Antibody Fv design against GldC

The target was the gliding motility protein GldC from Thermoflavifilum, possibly just one domain of it. No assay was run, so all structures and effects on binding here are computed predictions.

Target sequence: MQQSRIEIQVSLDAARIPEAISWRASDTAAAEPRAAKAMLLSLWDMQTRTSLQMDLWTKEMRMDEMADFMYQTMMGMADSFERATHQGQLAQRLKDFAHEFIAEFVRIQQQLQSADASTR

Starting Fv: VH: QVQLVQSGAEVKETGESLNISCKVSGNSSDDYYISWVRQMPGNGLEWMGRINLFVGWINYRPSFQGHVTISADKSTSTAYLQWRSLKASDTAMYYCARTDIWYRIWEDDDYPPLIWGQGTMVTVSS VL: EIVMTQSPLTLPVTPGAPASISCRSSQSPPPEDAANYLDWYLQKPGQSPQLLIYLVSNRDSGVPDRFSGSGSGTDFTLKISRVEAEDVGVYYCMQRYEDYDFGQGTRLEIK

In silico complex, binder last:
């Protein structure tokens, strides 16, 4: 039996707000820890059949980065679902939603930028 | 598998407009960046900027912003580099390069490499 | 903008001899992000750049063992233990953060 290790360290400021997220995994290309601005971790609990979630982001995480992160996460979940279940049509529907989500976010941001320009 | 095919060589005069393309084929992913890289004759590689092909977010190196336009057509998986008015100093080889936006630790490469197009030579005479 | 400085710019080498190329970054990453996103590329005459080394020290698939990368912080090195004729070309280091910053290139030549 071989084992692999994932280590995640979260640094908190005095108000207990995440200031830094550092991670590493054994058997990967990077020799040193890498920084992240956000994480979404979900564990399927073996006994309760429920999803245990640990979601964090640092103060440096921007709103557009969060939207992009959520978009990319949905795309990855769709791919994982297809690989695990071979349900390509359902996986594609999730991808279609992810595309709609990010397109709507971009549209909203453009409208806000136009409104801000009117106050110059 | 994933291939980037660039449009053919261009011979132009100063002041002309130009649009060169980079088509992605063999793609199994819906989301990636395309970067443009300039190589002037006898010189090294210079990253110009990139676009997220689906979302359309663009990042320019500041020295190139305003001088070129990066764009994409997601329906054809094609990225573009455009000039409104060419200068002799735009004479160069132009590469496109793809970067995947996400990858799977332990199943994919931890850090997928850039995938390069074949290059498009642009010659601008005065 | 991060400036990547390579040395030497031209490197004539006798076949079978070792070669070493230096790359220095104008900035180092923050302490919490200790990983260095530093890659090495080879551009052979008339070809697109091809990856040799990624994340400082990892050889790309199919790259011979005679290529090795090392370094940290702002100082990085590519070594070729025994130069072969097929190694001729221009070598670039590149920091691959949000912007991609290439070194000036090192032209390796057979003496």
């Amino acid at each position: 039996m071989q084992q692999s290790r994932i280590e995640i360290q979260v640094s908190l400021d005095a108000a207990r707000i995440p200031e830094a997220i550092s991670w590493r995994a054994s058997d990967t290309a990077a020799a040193e820890p890498r920084a992240a601005k956000a994480m979404l971790l979900s564990l399927w609990d073996m006994q309760t059949r429920t999803s245990l979630q640990m979601d964090l982001w640092t103060k440096e995480m921007r709103m557009d980065e969060m939207a992009d992160f959520m978009y990319q996460t949905m795309m990855g979940m769709a791919d994982s679902f297809e690989r695990a279940t071979h349900q390509g049509q359902l996986a594609q529907r999730l991808k279609d939603f992810a595309h709609e989500f990010i397109a709507e976010f971009v549209r909203i941001q453009q409208q806000l930028q136009s409104a801000d320009a009117s106050t110059r | 598998q994933v291939q980037l095919v660039q449009s053919g060589a261009e011979v132009k005069e100063t002041g002309e407009s130009l649009n060169i393309s980079c088509k992605v084929s063999g793609n199994s992913s819906d989301d990636y960046y395309i970067s443009w890289v300039r190589q002037m004759p006898g010189n090294g590689l210079e990253w110009m900027g990139r676009i997220n092909l689906f979302v359309g977010w663009i990042n320019y190196r500041p020295s190139f912003q305003g001088h070129v336009t990066i764009s994409a057509d997601k329906s054809t998986s094609t990225a573009y580099l455009q000039w409104r008015s060419l200068k002799a100093s735009d004479t160069a080889m132009y590469y496109c390069a793809r970067t995947d936006i996400w990858y799977r630790i332990w199943e994919d490469d931890d850090y997928p490499p850039l995938i390069w197009g074949q290059g498009t030579m642009v010659t601008v005479s005065s | 903008e991060i400036v990547m400085t390579q040395s030497p710019l031209t490197l004539p080498v006798t076949p079978g001899a070792p070669a070493s190329i230096s790359c220095r970054s104008s900035q180092s990453p923050p302490p919490e992000d200790a990983a260095n996103y530093l890659d090495w590329y080879l551009q052979k005459p008339g070809q697109s750049p091809q990856l040799l080394i990624y994340l400082v020290s990892n050889r790309d698939s199919g790259v011979p063992d005679r290529f090795s990368g090392s370094g940290s912080g702002t100082d990085f090195t590519l070594k070729i233990s025994r130069v072969e004729a097929e190694d001729v070309g221009v070598y670039y280091c590149m920091q691959r953060y949000e912007d991609y910053d290439f070194g000036q290139g090192t032209r390796l030549e057979i003496k």

The site combined a helical surface (Asp68 to Arg83 and His99 to Phe105) with strand residues such as Ile6, Trp23 and Arg34 and a loop from Ser26 to Pro33. Binder residues are marked HC (heavy chain) or LC (light chain), and unmarked residues belong to the target. Numbering is sequential along each chain. Each trial was made from the running best and compared with it.

Trial 1. The predicted effect of HC Asp110→Val and LC Ala35→Gln on binding was detrimental. In CDR-H3, HC Asp110 had packed against Thr28 and Ala29 and hydrogen-bonded to the Ala29 backbone. Valine, with no polar side-chain atoms, made no lasting contact. LC Gln35, in CDR-L1, kept the backbone bond to Pro33 and added packing on Glu32, but neighboring contacts were lost. Neither mutation was kept.

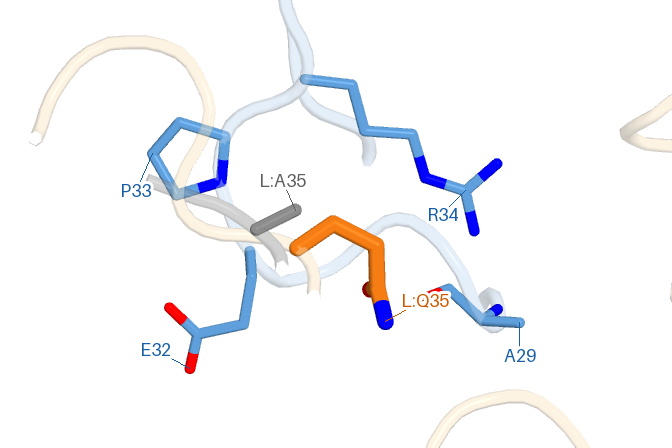
LC Ala35→Gln near Glu32, Pro33 and Arg34, with the old side chain gray, the new one orange and target residues blue. Each close-up shows one of several predicted models, with close polar atoms joined by dashes; only those that persist from model to model count as bonds in the text.

Trial 2. As a result of HC Trp106→Met and LC Ala35→Trp, predicted affinity fell sharply, and both were discarded. The variant had no reliable placement on the target. HC Trp106, in CDR-H3, had covered Ser4, Ile6, Ala25 and Thr28 and bonded to the Ser26 backbone. Flexible methionine probably could not replace that broad ring, while tryptophan at LC 35 may have crowded the target loop.

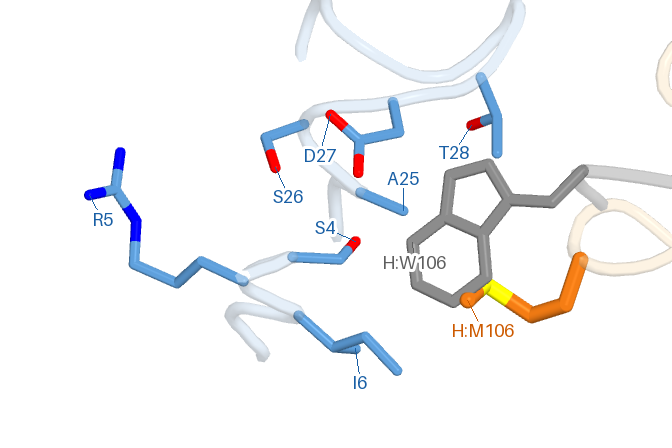
HC Trp106→Met near Ser4, Ile6, Ala25, Ser26 and Thr28.

Trial 3. With HC Val55→Tyr, HC Arg104→Leu and LC Tyr54→Met, the complex was expected to form far less readily, and none was retained. Its geometry was uncertain. HC Arg104 had formed a salt bridge with Asp79 and hydrogen bonds to Ser80 and the Gly76 backbone, which leucine cannot supply. HC Val55 (CDR-H2) had packed on Tyr71 and Ile102, and framework LC Tyr54 on Ala29, so any of the mutations could have contributed.

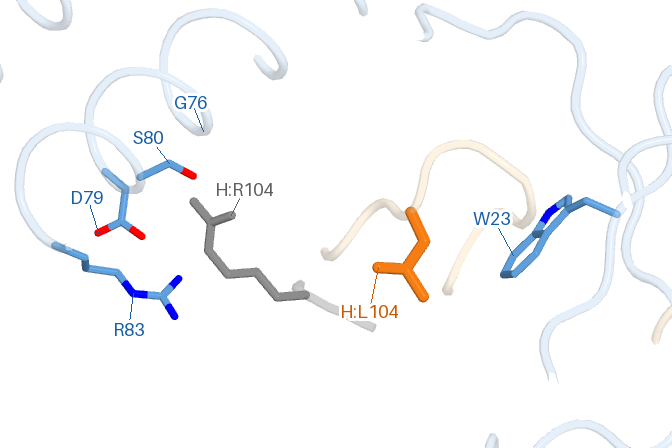
HC Arg104→Leu, laid onto the earlier design's pose, near Gly76, Asp79, Ser80 and Arg83.

Trial 4. For HC Asp31→Ser, LC Asp33→Glu and LC Leu55→Tyr, predicted binding was essentially unaffected, and the running best stood. HC Ser31 (CDR-H1) hydrogen-bonded to Tyr71, where aspartate had packed. LC Tyr55 (CDR-L2) gave up Ala29 but reached Glu32 and the backbone of Pro33 and Arg34. LC Glu33 lost the aspartate's bond to the Ala35 backbone, and other loop bonds shifted. Gains and losses apparently cancelled.

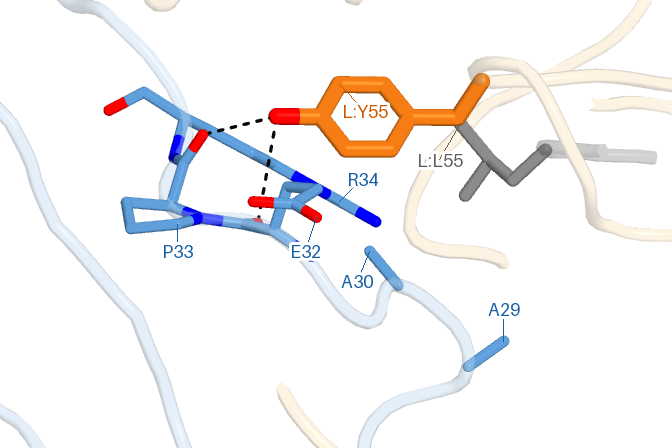
LC Leu55→Tyr near Ala29, Ala30, Glu32, Pro33 and Arg34.

Trial 5. The modelled effect of HC Phe54→Leu, LC Asp33→Asn and LC Tyr54→Val was strongly detrimental, and all were dropped. No dependable complex emerged. The mutations removed the aromatic rings lying against His99 and Ala29, respectively from the heavy and light chains, along with the charge on the CDR-L1 residue that had bonded to Ala35. Their separate costs were unresolved.

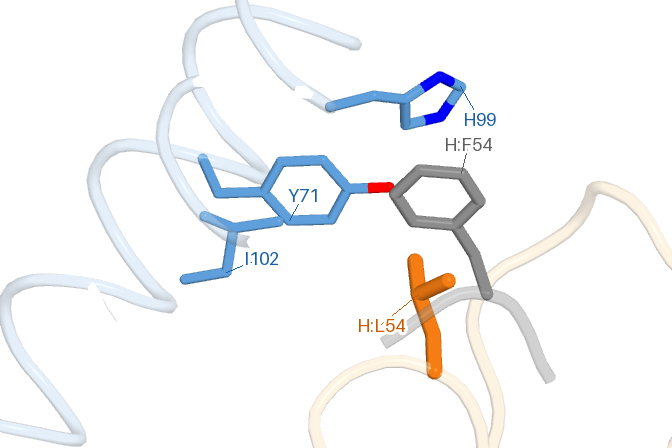
HC Phe54→Leu near Tyr71, His99 and Ile102.

Trial 6. Through HC Phe54→Tyr, HC Ile101→Leu and HC Trp102→Tyr, predicted affinity was gained, making this the running best. HC Tyr54 stayed against His99. In CDR-H3, HC Leu101 extended its packing from Gln72 to Tyr71. HC Tyr102 packed on Met75 and Gly76 and hydrogen-bonded to Asp79, which tryptophan had only packed against. A closer fit to this helix plausibly outweighed the loss of HC Arg104's salt bridge.

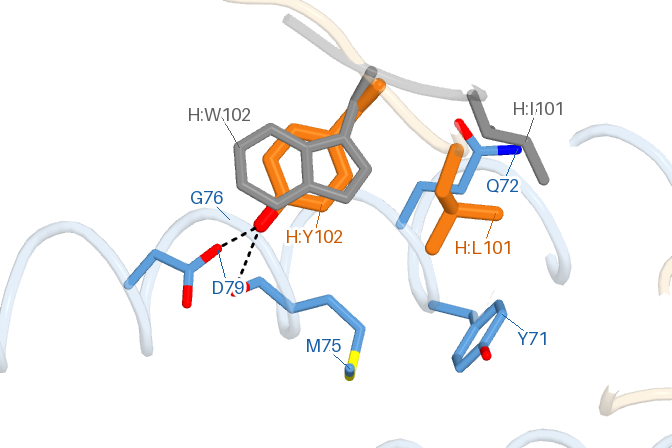
HC Trp102→Tyr and HC Ile101→Leu near Tyr71, Gln72, Met75, Gly76 and Asp79.

Trial 7. With HC Glu107→Asp and LC Ala34→Val, the complex was predicted to form more readily, and both were carried forward. LC Ala34 had by then only grazed the target, whereas the larger valine packed on Arg34 and Ala35. The shorter HC Asp107 lost the salt bridge to Arg83, while HC Asp31 gained packing on His99. The added packing may explain the gain, though neither mutation was tested alone.

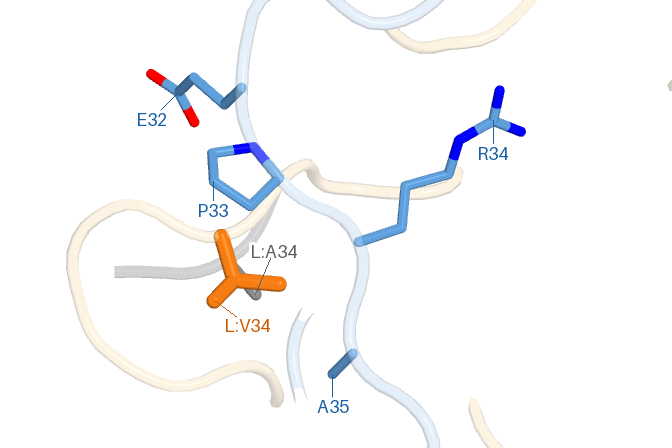
LC Ala34→Val near Glu32, Pro33, Arg34 and Ala35.

Trial 8. For HC Tyr102→Ser and HC Tyr103→Arg, computed binding stayed about level, and neither was adopted. HC Ser102 merely brushed Gln72, giving up Met75, Gly76 and Asp79, and HC 103 made no stable contact either way. HC Tyr54 gained a hydrogen bond to His99 as HC Asp31 lost one. The ring at HC 102 therefore seemed less important than its contacts suggested.

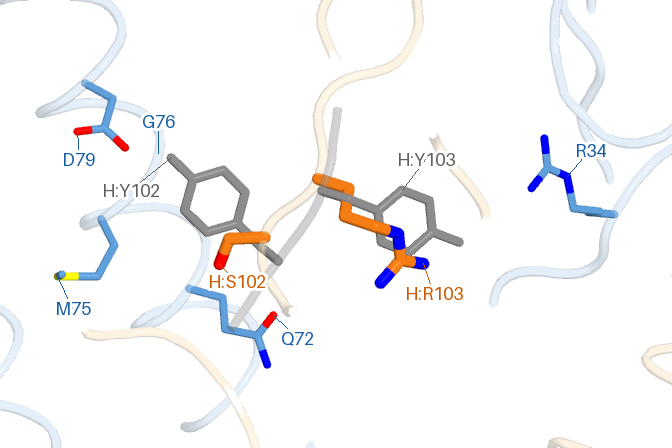
HC Tyr102→Ser and HC Tyr103→Arg near Gln72, Met75, Gly76 and Asp79.

Trial 9. The effect of LC Asp33→Arg and LC Asn58→Trp on predicted binding was unfavorable, so the running best remained. LC Trp58, in CDR-L2, still packed on Ala29 but lost the asparagine's bond to its backbone. LC Arg33 reversed a charge and held no contact, where aspartate had lightly touched Glu32 and Pro33. Either the missing bond or the new charge could have been responsible.

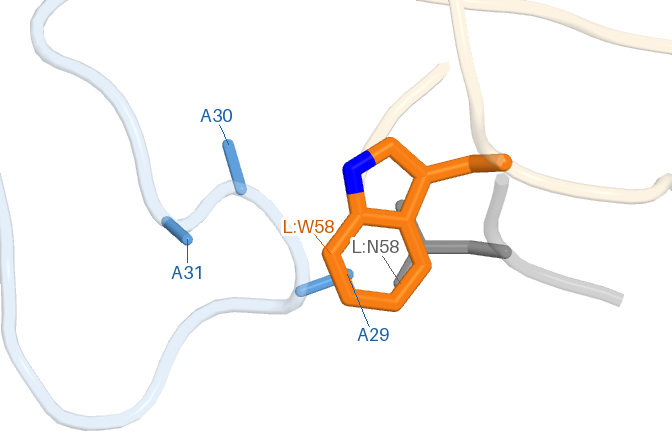
LC Asn58→Trp near Ala29, Ala30 and Ala31.

Trial 10. As a result of HC Tyr33→Asn, HC Leu101→Val and HC Ile105→Gly, much of the expected affinity was lost, and the variant was set aside. It could not be placed with confidence. HC Tyr33 (CDR-H1) had hydrogen-bonded to Gln72, HC Leu101 had packed on Tyr71, Gln72 and Met75, and HC Ile105 on Trp23. Each replacement was smaller, probably leaving gaps, and glycine may also have loosened CDR-H3.

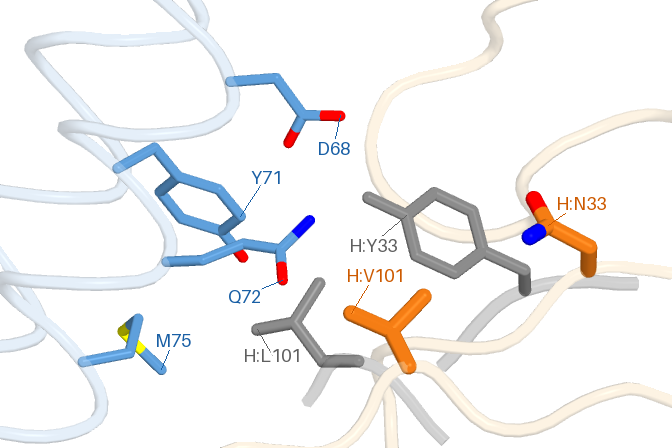
HC Leu101→Val and HC Tyr33→Asn near Asp68, Tyr71, Gln72 and Met75.

Trial 11. With HC Trp57→Met, HC Tyr102→Asp and LC Ala35→Leu, the complex was predicted to form much less readily, and none was kept. No convincing binding mode was found. HC Trp57, in CDR-H2, had spanned Asp64, Asp68, Ile102, Phe105 and Val106, a wide surface for methionine to cover. HC Asp102 may also have repelled Asp79, and LC Leu35 again added bulk beside Pro33.

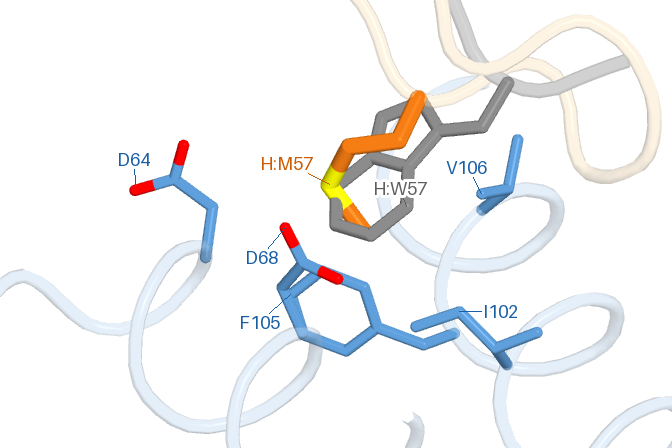
HC Trp57→Met near Asp64, Asp68, Ile102, Phe105 and Val106.

Trial 12. For HC Tyr102→Lys and HC Trp106→Tyr, modelled binding suffered, and both were dropped. HC Lys102 formed a salt bridge with Asp79 but sat near the like-charged Lys95. HC Tyr106 kept Ile6 and the Ser26 backbone bond and hydrogen-bonded to Ser4, yet lost Ala25 and Asp27. Since serine had been tolerated at HC 102, the smaller ring or the charge repulsion seemed likelier causes than losing HC Tyr102.

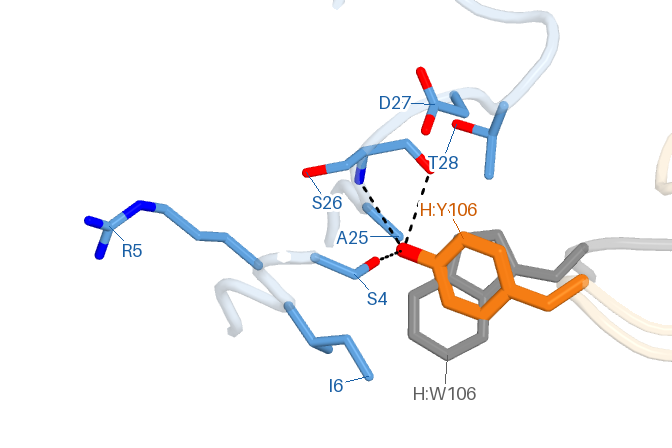
HC Trp106→Tyr near Ser4, Ile6, Ala25, Ser26 and Asp27.

Trial 13. The predicted effect of HC Tyr33→Ser and LC Asp33→Ile was severely detrimental, and the running best stood. The binder's position was unresolved. Serine was probably too short to reach Gln72 or fill the tyrosine's space. LC Asp33 had only skimmed the target, so contacts would not explain a cost there, although every variant lacking an acid at that position had fared worse.

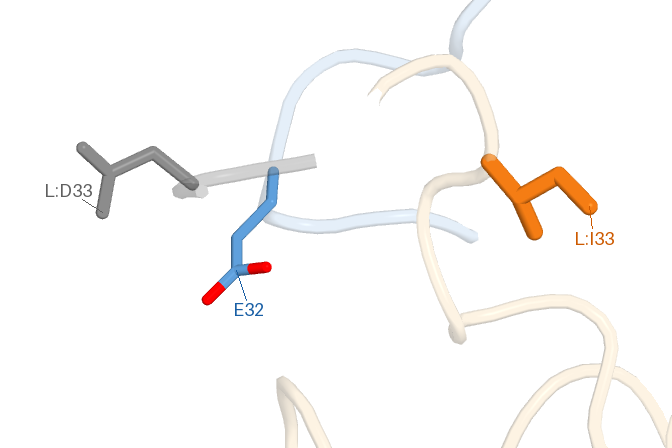
LC Asp33→Ile, laid onto the earlier design's pose, near Glu32.

Trial 14. Following HC Arg104→Tyr and HC Ile105→Val, predicted affinity dropped steeply, and neither was retained. HC Tyr104 still packed on Arg83 but lost the hydrogen bonds to Gly76 and Ser80. HC Val105 stayed on Trp23, while HC Trp106 lost Ala25 and its Ser26 bond. Together with trial 3, this suggested that arginine helped hold CDR-H3 in place despite the nearby positive charge of Arg83.

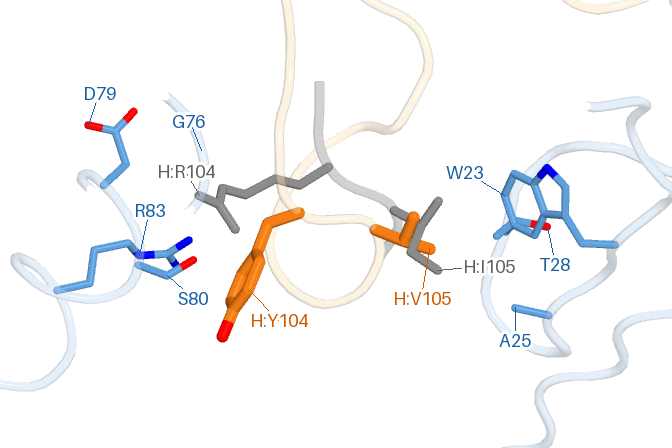
HC Arg104→Tyr and HC Ile105→Val near Trp23, Gly76, Ser80 and Arg83.

Trial 15. With HC Pro112→Asn and LC Ala35→Gly, the complex was expected to form more readily, and this became the running best. HC 112, in CDR-H3, had no persistent contact before or after. LC Gly35 kept the backbone bond to Pro33 and lost packing on Glu32. These contacts did not explain the gain, though either mutation might have let its loop settle more comfortably.

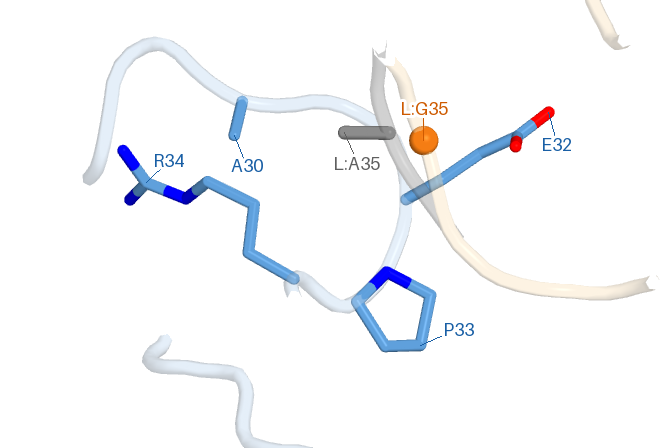
LC Ala35→Gly near Glu32, Pro33 and Arg34.

Trial 16. For HC Asp30→Thr and HC Asp110→Pro, predicted binding weakened, and both were discarded. HC 30, in CDR-H1, stayed off the target. HC Pro110 packed on Thr28 and Ala29 but could not keep the salt bridge that aspartate now made with Arg34, and HC Trp57 and HC Trp106 each lost some packing. As in trial 1, a nonpolar residue seemed poorly suited here.

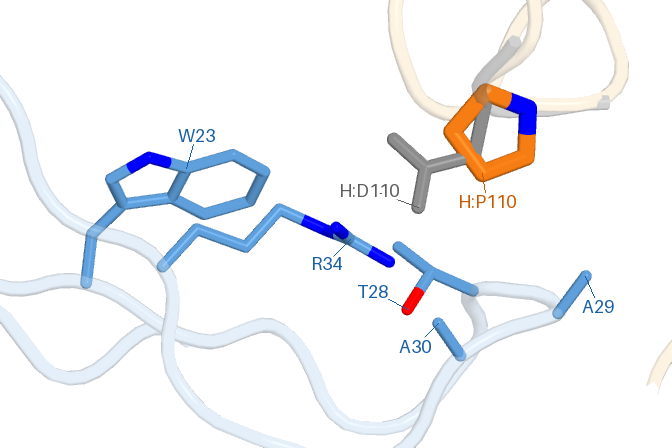
HC Asp110→Pro near Thr28, Ala29 and Arg34.

Trial 17. The computed effect of HC Tyr33→Leu and LC Tyr37→Phe on binding was neutral, and the running best was unchanged. HC Leu33 lost the Gln72 hydrogen bond, while LC Phe37 (CDR-L1) packed on Arg34 as tyrosine had. HC Asp110 traded its Arg34 salt bridge for contact with Ala29. Neither hydroxyl appeared essential, so any harm from asparagine or serine at HC 33 may have reflected lost hydrophobic bulk.

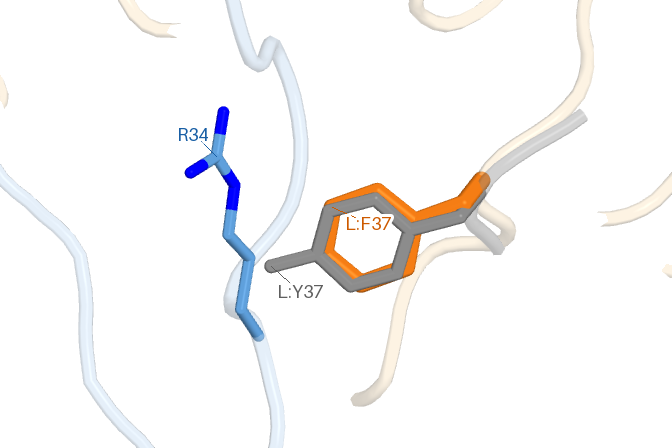
LC Tyr37→Phe near Arg34.

The best design overall came from trial 15 and was predicted to bind far better than the start, with a confidently modelled interface. It carried HC Phe54→Tyr, HC Ile101→Leu, HC Trp102→Tyr, HC Glu107→Asp, HC Pro112→Asn, LC Ala34→Val and LC Ala35→Gly. In this complex HC Asp107 did form a salt bridge with Arg83.

Final Fv: VH: QVQLVQSGAEVKETGESLNISCKVSGNSSDDYYISWVRQMPGNGLEWMGRINLYVGWINYRPSFQGHVTISADKSTSTAYLQWRSLKASDTAMYYCARTDLYYRIWDDDDYNPLIWGQGTMVTVSS VL: EIVMTQSPLTLPVTPGAPASISCRSSQSPPPEDVGNYLDWYLQKPGQSPQLLIYLVSNRDSGVPDRFSGSGSGTDFTLKISRVEAEDVGVYYCMQRYEDYDFGQGTRLEIK

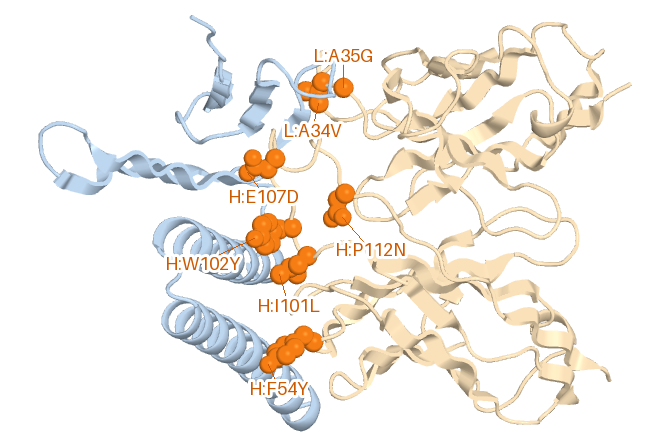
The whole final complex, with the target pale blue, the binder pale orange and side chains that differ from the start as orange spheres.

No mutation was tested alone, so preferences at single positions remain inferences. On the helices, the predictions favored tryptophan at HC 57 against Ile102 and Phe105, an aromatic ring at HC 54 against His99, leucine at HC 101 against Tyr71, Gln72 and Met75, and arginine at HC 104 bonding to Gly76 and Ser80. HC 33 accepted tyrosine or leucine, and HC 102 tyrosine or serine.

On the strands and loop, they favored tryptophan at HC 106 over Ile6 and Ala25, isoleucine at HC 105 on Trp23, and valine at LC 34 against Arg34 and Ala35. Aspartate at HC 110 and asparagine at LC 58 suited the polar groups around Ala29 and Arg34, while glycine or alanine suited LC 35 beside Pro33.

The predictions argued against shrinking either tryptophan, replacing HC Arg104 or LC Tyr54, enlarging LC 35, and removing the acid at HC 110 or LC 33. Small polar residues at HC 33 and charged ones at HC 102 also appeared only in designs predicted to bind less well.